# Nanobody substitutions against a RelE/ParE family toxin

The target is a type II toxin-antitoxin system RelE/ParE family toxin from Aneurinibacillus aneurinilyticus.

Target sequence: MPVAVQWDNKAIKDRDALISDKKLTEQQINDAAADVWNWANQQPYDPGRKPHKLKGKLEGYIGFHINGPYVFILLQESTTITIVRVGDYH

Starting nanobody, numbered sequentially: QVQLVESGGGLVQAGASLRLSCAASGSVASVDIFRAGWYRQAPGKQRELVAAITWDTGGTNYADSVKGRFTISRDRAKNMVYLQMNSLKPEDTAVYYCNFLYTRGKLISGSWGQGTQVTVSS

Computed backbone of the complex, before any changes:
Amino acid sequence: MPVAVQWDNKAIKDRDALISDKKLTEQQINDAAADVWNWANQQPYDPGRKPHKLKGKLEGYIGFHINGPYVFILLQESTTITIVRVGDYH
Amino acid sequence: QVQLVESGGGLVQAGASLRLSCAASGSVASVDIFRAGWYRQAPGKQRELVAAITWDTGGTNYADSVKGRFTISRDRAKNMVYLQMNSLKPEDTAVYYCNFLYTRGKLISGSWGQGTQVTVSS
């Protein structure tokens, strides 16, 4: 079964705010979201996404680069990846 | 589920052209396609991106090895994506796969075709 990928409502709000503020384009978001699906399903993705486990306050989550300082914050469960936040988490 | 069927592969000599087609069918009316692309896999190598197109805007992205030779395009009304391959080289020999990415509500999903063989002889 393919791994499901989904947006959390908070991430949708984050995404829409970043697009409205011209910090990210719709294309940049869509390209990165496509790569979440590819990565989750063991398909080729841009190695610049650099999926990696986060530490500290965000321990248990995965960082996944979009463009510049912006990342998706992902929650990985057994059959589901959720995009829980979008932003600059440096 | 969205099903994909590639066509247009074949055996050609170096310098020739081929045009690949990929048709999406099935549940296409119930999803929002946002990206389509072509990947290829040569024997003993990992599958690699060749070209991608953003569904709504038509913005394109190409692997460096195919820039200037290959052109991706789409027909949104027919749910089709195409790859025009010009000036083919033996190193372009691979199975070519199309990929569609789409959403339904908050879900992101993808489909792959079965692949079409392209063989370029010297």

Every structure and binding outcome here is computed rather than measured.

## CDR3 and the toxin's strand and helices

Trial 1 combines G59Y and K106V, and predicted binding afterwards is weaker than for the starting design, our initial template. Position 59 in CDR2 only grazes the toxin's Gln27 either way. In CDR3, Val106 keeps the backbone hydrogen bond to the toxin's Trp7 but loses lysine's packing against Ile12. Shorter reach may be the cost, despite a new hydrogen bond from the binder's Thr54 to Gln27, but the two substitutions cannot be separated.

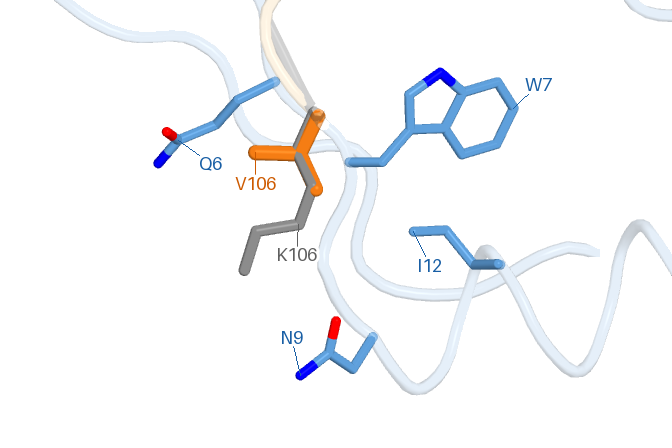
K106V near the toxin's Gln6, Trp7, Asn9 and Ile12, with the old side chain gray, the new one orange and target residues blue. Each close-up shows one of several predicted models, with close polar atoms joined by dashes; the text counts only contacts that most of the models share.

What happens with G110R in trial 2 is that predicted binding drops sharply. Gly110 in CDR3 lies just within reach of the toxin's Trp37, and with arginine the complex cannot be modelled reliably. There may be no room for a long side chain.

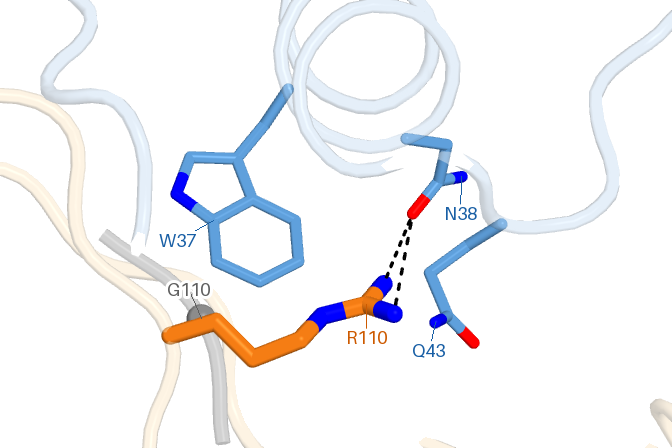
G110R with the toxin's Trp37, Asn38 and Gln43.

Introduce L101F in trial 3 and you get an improvement in predicted binding. Leu101 in CDR3 rests on the toxin's Ala34 and Trp37; phenylalanine keeps both and reaches Asn38. The broader ring probably covers this helix better, even though framework Tyr39 loses contact with the toxin's Pro44. Phe101 enters the template.

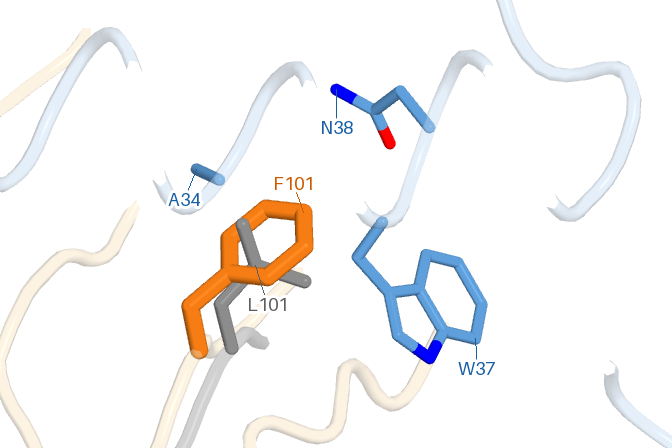
L101F with the toxin's Ala34, Trp37 and Asn38.

Predicted affinity for trial 4, N61G plus F101L, goes down a long way. Returning to leucine gives up the toxin's Asn38, while Gly61 in CDR2 loses a marginal contact with Asp31. The binder's Ile108 picks up Trp37 without rescuing the design. This fits trial 3, though the glycine may contribute too.

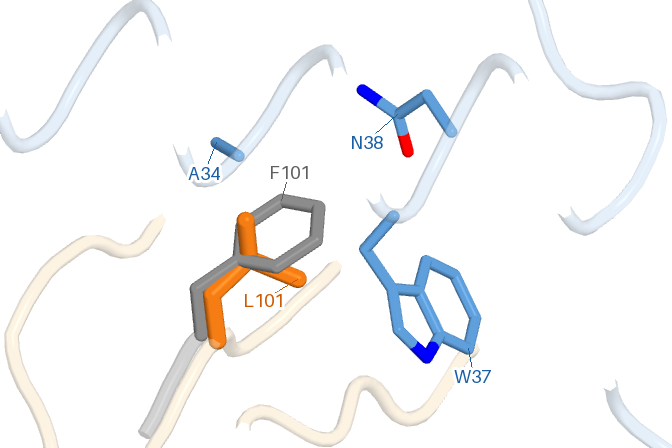
F101L with the toxin's Ala34, Trp37 and Asn38.

## CDR1 and the CDR3 strand

Modelled binding after R35Q, trial 5, is much weaker. Arg35 in CDR1 forms a salt bridge with the toxin's Asp31 and packs against Asp31 and Ala34. Glutamine manages only a hydrogen bond to Asp31, which suggests that arginine's charge and length are both useful.

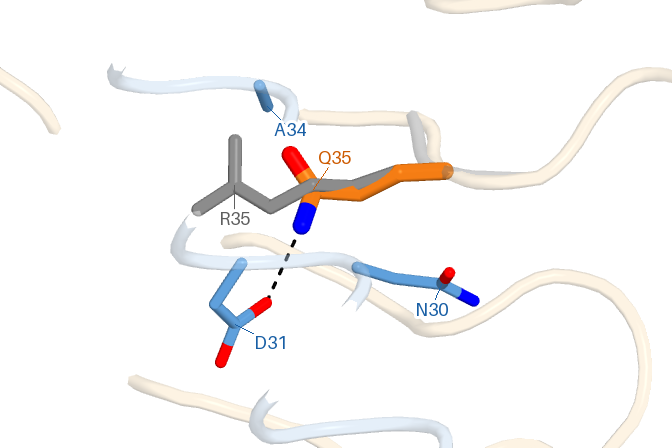
R35Q with the toxin's Asn30, Asp31 and Ala34.

With K106G in trial 6, expected binding falls steeply. In this template, Lys106 lies against the toxin's Trp7 and Ile12 and hydrogen-bonds to Asn9. Glycine retains only the backbone bond to Trp7, and new packing between the binder's Leu107 and the toxin's Gln6 does not compensate. Backbone pairing alone seems insufficient, and glycine may also loosen the loop.

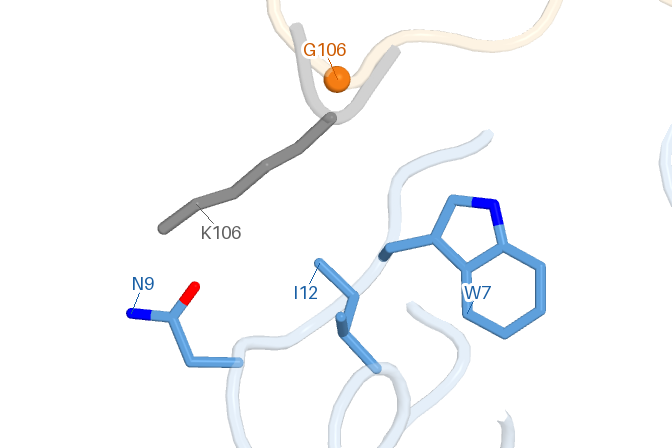
K106G with the toxin's Trp7, Asn9 and Ile12.

Put in F34V and L107I for trial 7 and you get a decline in predicted binding. Val34 in CDR1 still meets the toxin's Asn30, and position 107 remains on the fringe of Val5 and Gln6. However, the binder's Phe101 loses Asn38. Perhaps the ring at 34 helps seat the binder on the helix, but neither substitution is tested alone.

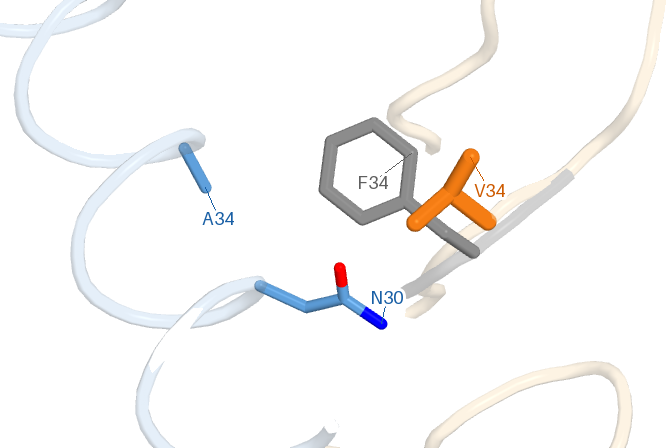
F34V with the toxin's Asn30 and Ala34.

Predicted affinity for trial 8, L107V with S109R, stays about the same. Before and after, position 107 only brushes the toxin's Val5 and Gln6, and position 109 only brushes Trp37. These side chains plausibly point away from the interface, as alternate residues in a strand do. The template keeps leucine and serine.

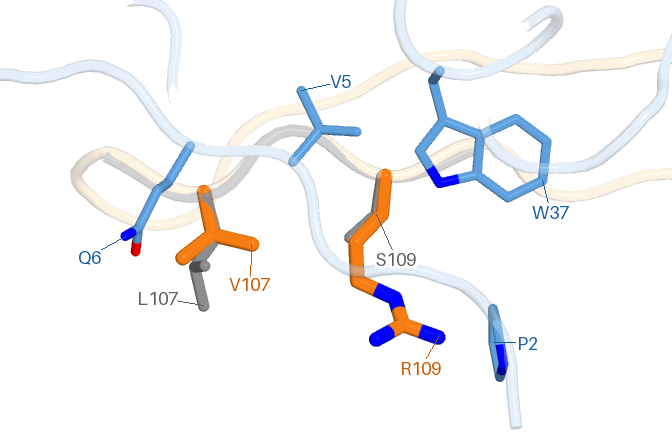
L107V and S109R with the toxin's Pro2, Val5, Gln6 and Trp37.

## Toxin contacts around Glu26, Asn30 and Trp7

Computed binding after D56N, trial 9, is stronger. Asp56 in CDR2 puts a negative charge close to the toxin's Glu26. Asparagine is similar in size but neutral, and makes only faint contact with Glu26, so relief of repulsion is the likely benefit. Asn56 joins Phe101 in the template.

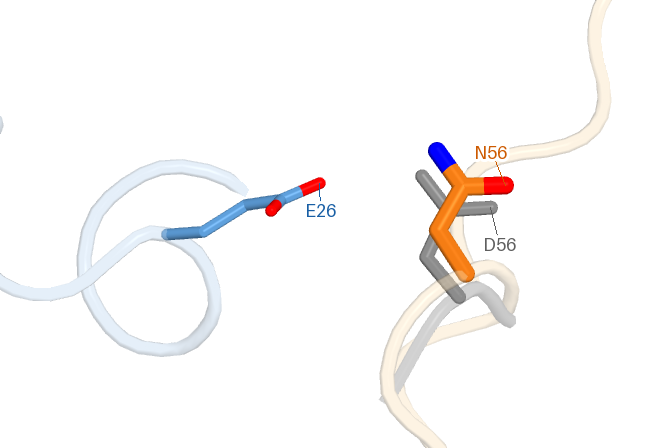
D56N beside the toxin's Glu26.

What happens with I108D in trial 10 is that predicted binding goes down heavily. Ile108 in CDR3 pairs its backbone with the toxin's Val5 and packs against Val5 and Trp7. Aspartate keeps the Val5 contacts but trades the Trp7 packing for a hydrogen bond, while the binder's Leu107 gains Gln6. One polar bond probably cannot repay the cost of putting a charge in this hydrophobic patch.

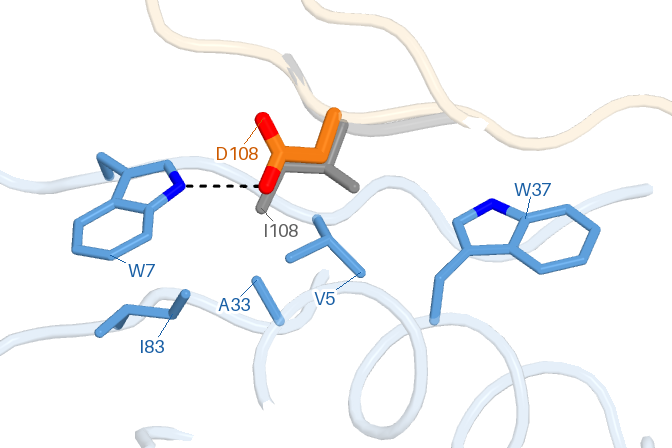
I108D with the toxin's Val5, Trp7, Ala33, Trp37 and Ile83.

Introduce F34M in trial 11 and the result is a large decline in modelled binding. Methionine keeps the toxin's Asn30 and even adds Ala33, but the binder's Phe101 again loses Asn38, as it does in trial 7. A rigid aromatic ring may position the neighboring loop in a way a flexible chain cannot.

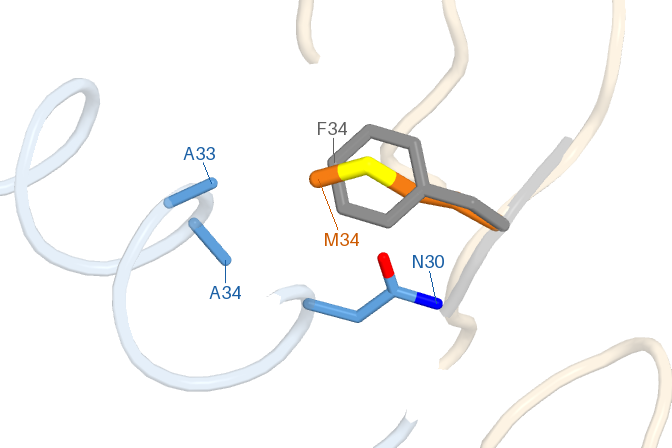
F34M with the toxin's Asn30, Ala33 and Ala34.

Predicted affinity for the K106R variant, trial 12, is essentially unchanged. Arginine preserves the backbone pairing and the packing on the toxin's Trp7 and Ile12, and exchanges the Asn9 hydrogen bond for another to Trp7's backbone. Either long, basic side chain appears to serve, and lysine stays.

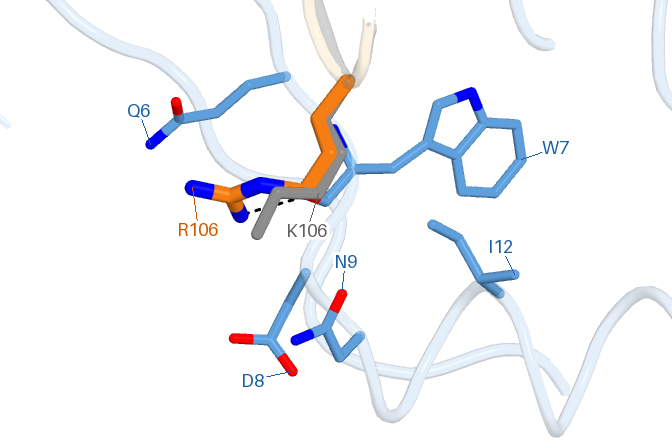
K106R with the toxin's Gln6, Trp7, Asp8, Asn9 and Ile12.

Expected binding after K106F and G110F, trial 13, is far weaker. Phe106 keeps the backbone bond and packs on the toxin's Asn9 and Ile12, but loses Trp7 packing and the Asn9 hydrogen bond. Phe110 now presses on Trp37. The binder gains contacts through Thr54, Asn56 and Ile108, yet framework Arg47 loses the toxin's Pro44 and Phe101 loses Asn38. Bulk at 110 may shift the binder, though either substitution could be responsible.

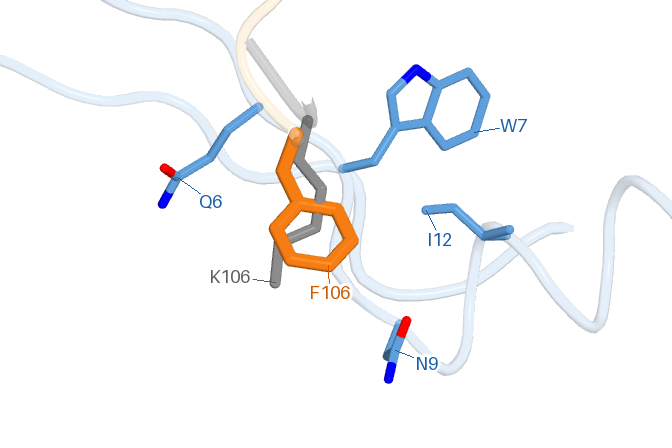
K106F with the toxin's Gln6, Trp7, Asn9 and Ile12.

## CDR2 and the other binding loops

With T54I and N56Q in trial 14, predicted binding goes down. Thr54 in CDR2 sits against the toxin's Glu26, whereas isoleucine leans on Gln27, and Gln56 has no consistent partner. This polar patch may prefer short polar side chains, but the blame cannot be divided.

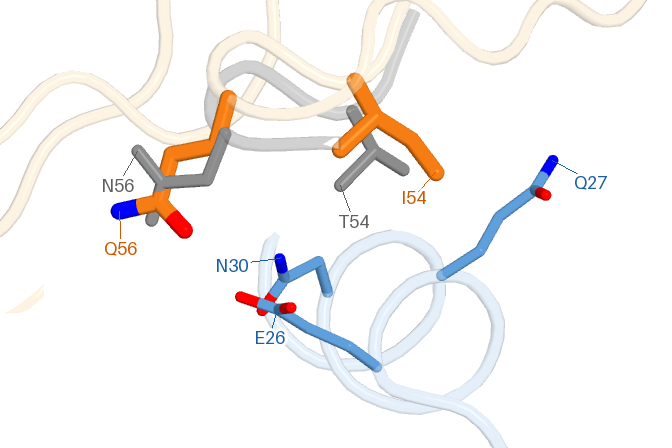
T54I and N56Q with the toxin's Glu26, Gln27 and Asn30.

Combine F34I and G110D in trial 15 and you get a steep decline in predicted binding. The template has Phe34 on the toxin's Asn30 and Gly110 near Trp37; the variant yields no dependable complex to inspect. Both positions have already proved sensitive in single substitutions, so either could explain it.

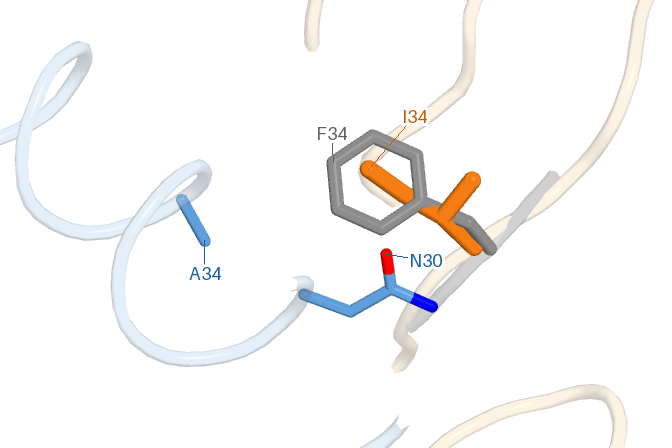
F34I with the toxin's Asn30 and Ala34.

Predicted affinity for T60H, trial 16, stays roughly level. Thr60 in CDR2 makes a backbone hydrogen bond to the toxin's Gln27, while histidine only skims that residue. The bond is apparently dispensable, and the template keeps threonine.

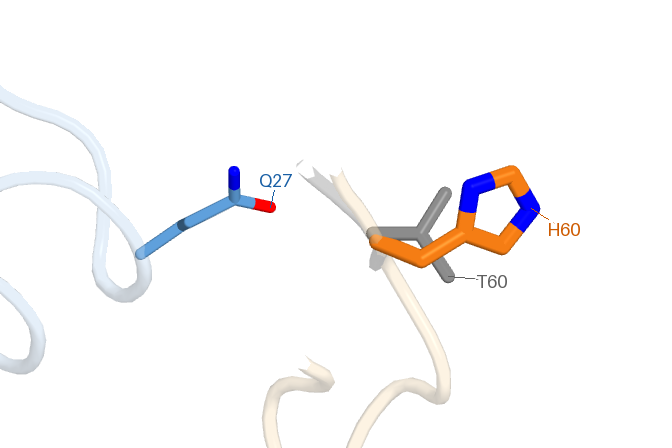
T60H beside the toxin's Gln27.

Modelled binding after T54N and T57S, trial 17, is stronger. Packing at 54 moves from the toxin's Glu26 to Gln27, as does the slight contact at 57. The binder's Asn56 now hydrogen-bonds to Glu26, Phe34 adds Ala34, and Ile108 adds Trp37. Isoleucine at 54 also reaches Gln27 in trial 14, so that move alone is an unlikely explanation; the pair may let the whole binder settle better. Both substitutions enter the template.

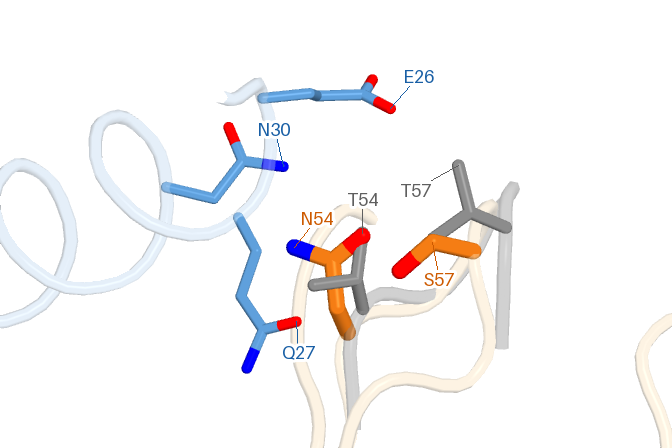
T54N and T57S with the toxin's Glu26, Gln27 and Asn30.

What happens with N54K and I108A in trial 18 is that expected binding plunges. Lys54 still packs on the toxin's Gln27, but Ala108 holds only Val5 and gives up Trp7 and Trp37. The binder also loses the Arg35 salt bridge, the Asn56 hydrogen bond and Lys106's packing on Trp7, while regaining contacts with the toxin's Pro44 and Asn9. An underfilled hydrophobic patch would fit trial 10, although Lys54 may share responsibility.

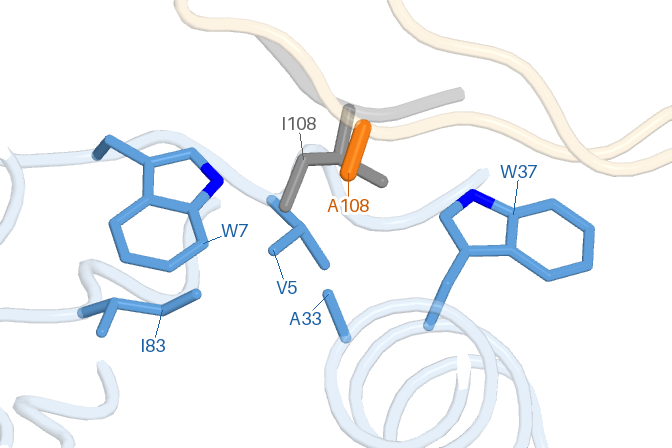
I108A with the toxin's Val5, Trp7, Ala33, Trp37 and Ile83.

Introduce S57G and S109A in trial 19 and you get no real shift in predicted binding. Gly57 drops a light contact with the toxin's Gln27, and Ala109 stays at the edge of Trp37. The binder's Asn56 loses its bond to Glu26, which suggests that avoiding repulsion matters more than that bond. The template is unchanged.

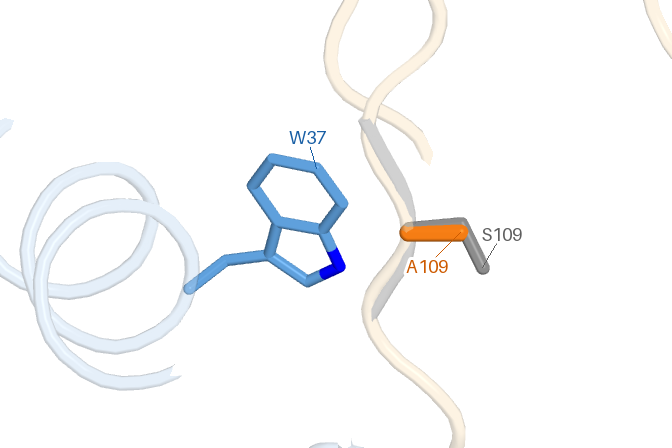
S109A beside the toxin's Trp37.

## The resulting interface

The best design comes from trial 17 and carries T54N, D56N, T57S and L101F. It is predicted to bind far better than the start, with a confidently modelled interface.

Its sequence: QVQLVESGGGLVQAGASLRLSCAASGSVASVDIFRAGWYRQAPGKQRELVAAINWNSGGTNYADSVKGRFTISRDRAKNMVYLQMNSLKPEDTAVYYCNFFYTRGKLISGSWGQGTQVTVSS

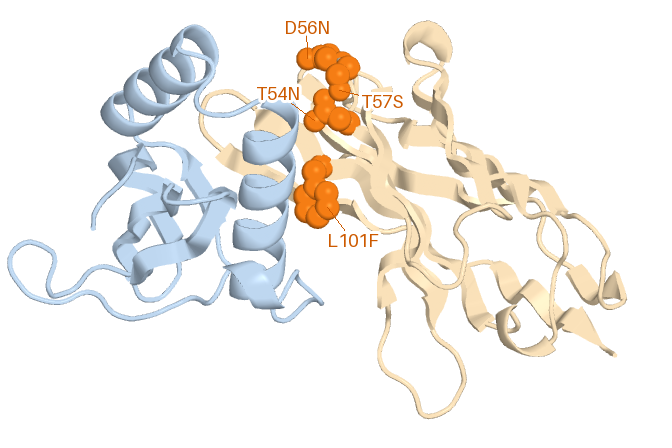
The whole final complex, with the target pale blue, the binder pale orange and side chains that differ from the start as orange spheres.

The predictions favor a CDR3 that pairs its backbone with the toxin's Val5 and Trp7 and backs this up with side-chain packing. That means lysine or arginine at 106, across Trp7 and Ile12, and a substantial hydrophobic residue like Ile108 against Val5, Trp7 and Trp37.

Along the toxin's helix, they favor Phe101 over Ala34, Trp37 and Asn38, Phe34 over Asn30 and Ala34, and Arg35 paired with Asp31. Near Glu26 and Gln27, short, neutral, polar CDR2 residues do best. Binder positions 60, 107 and 109 look tolerant of the substitutions tried.

The predictions argue against a negative charge at binder position 56 or 108, trimming 106 or 108, neutralizing Arg35, replacing the ring at 34, or adding a side chain to Gly110.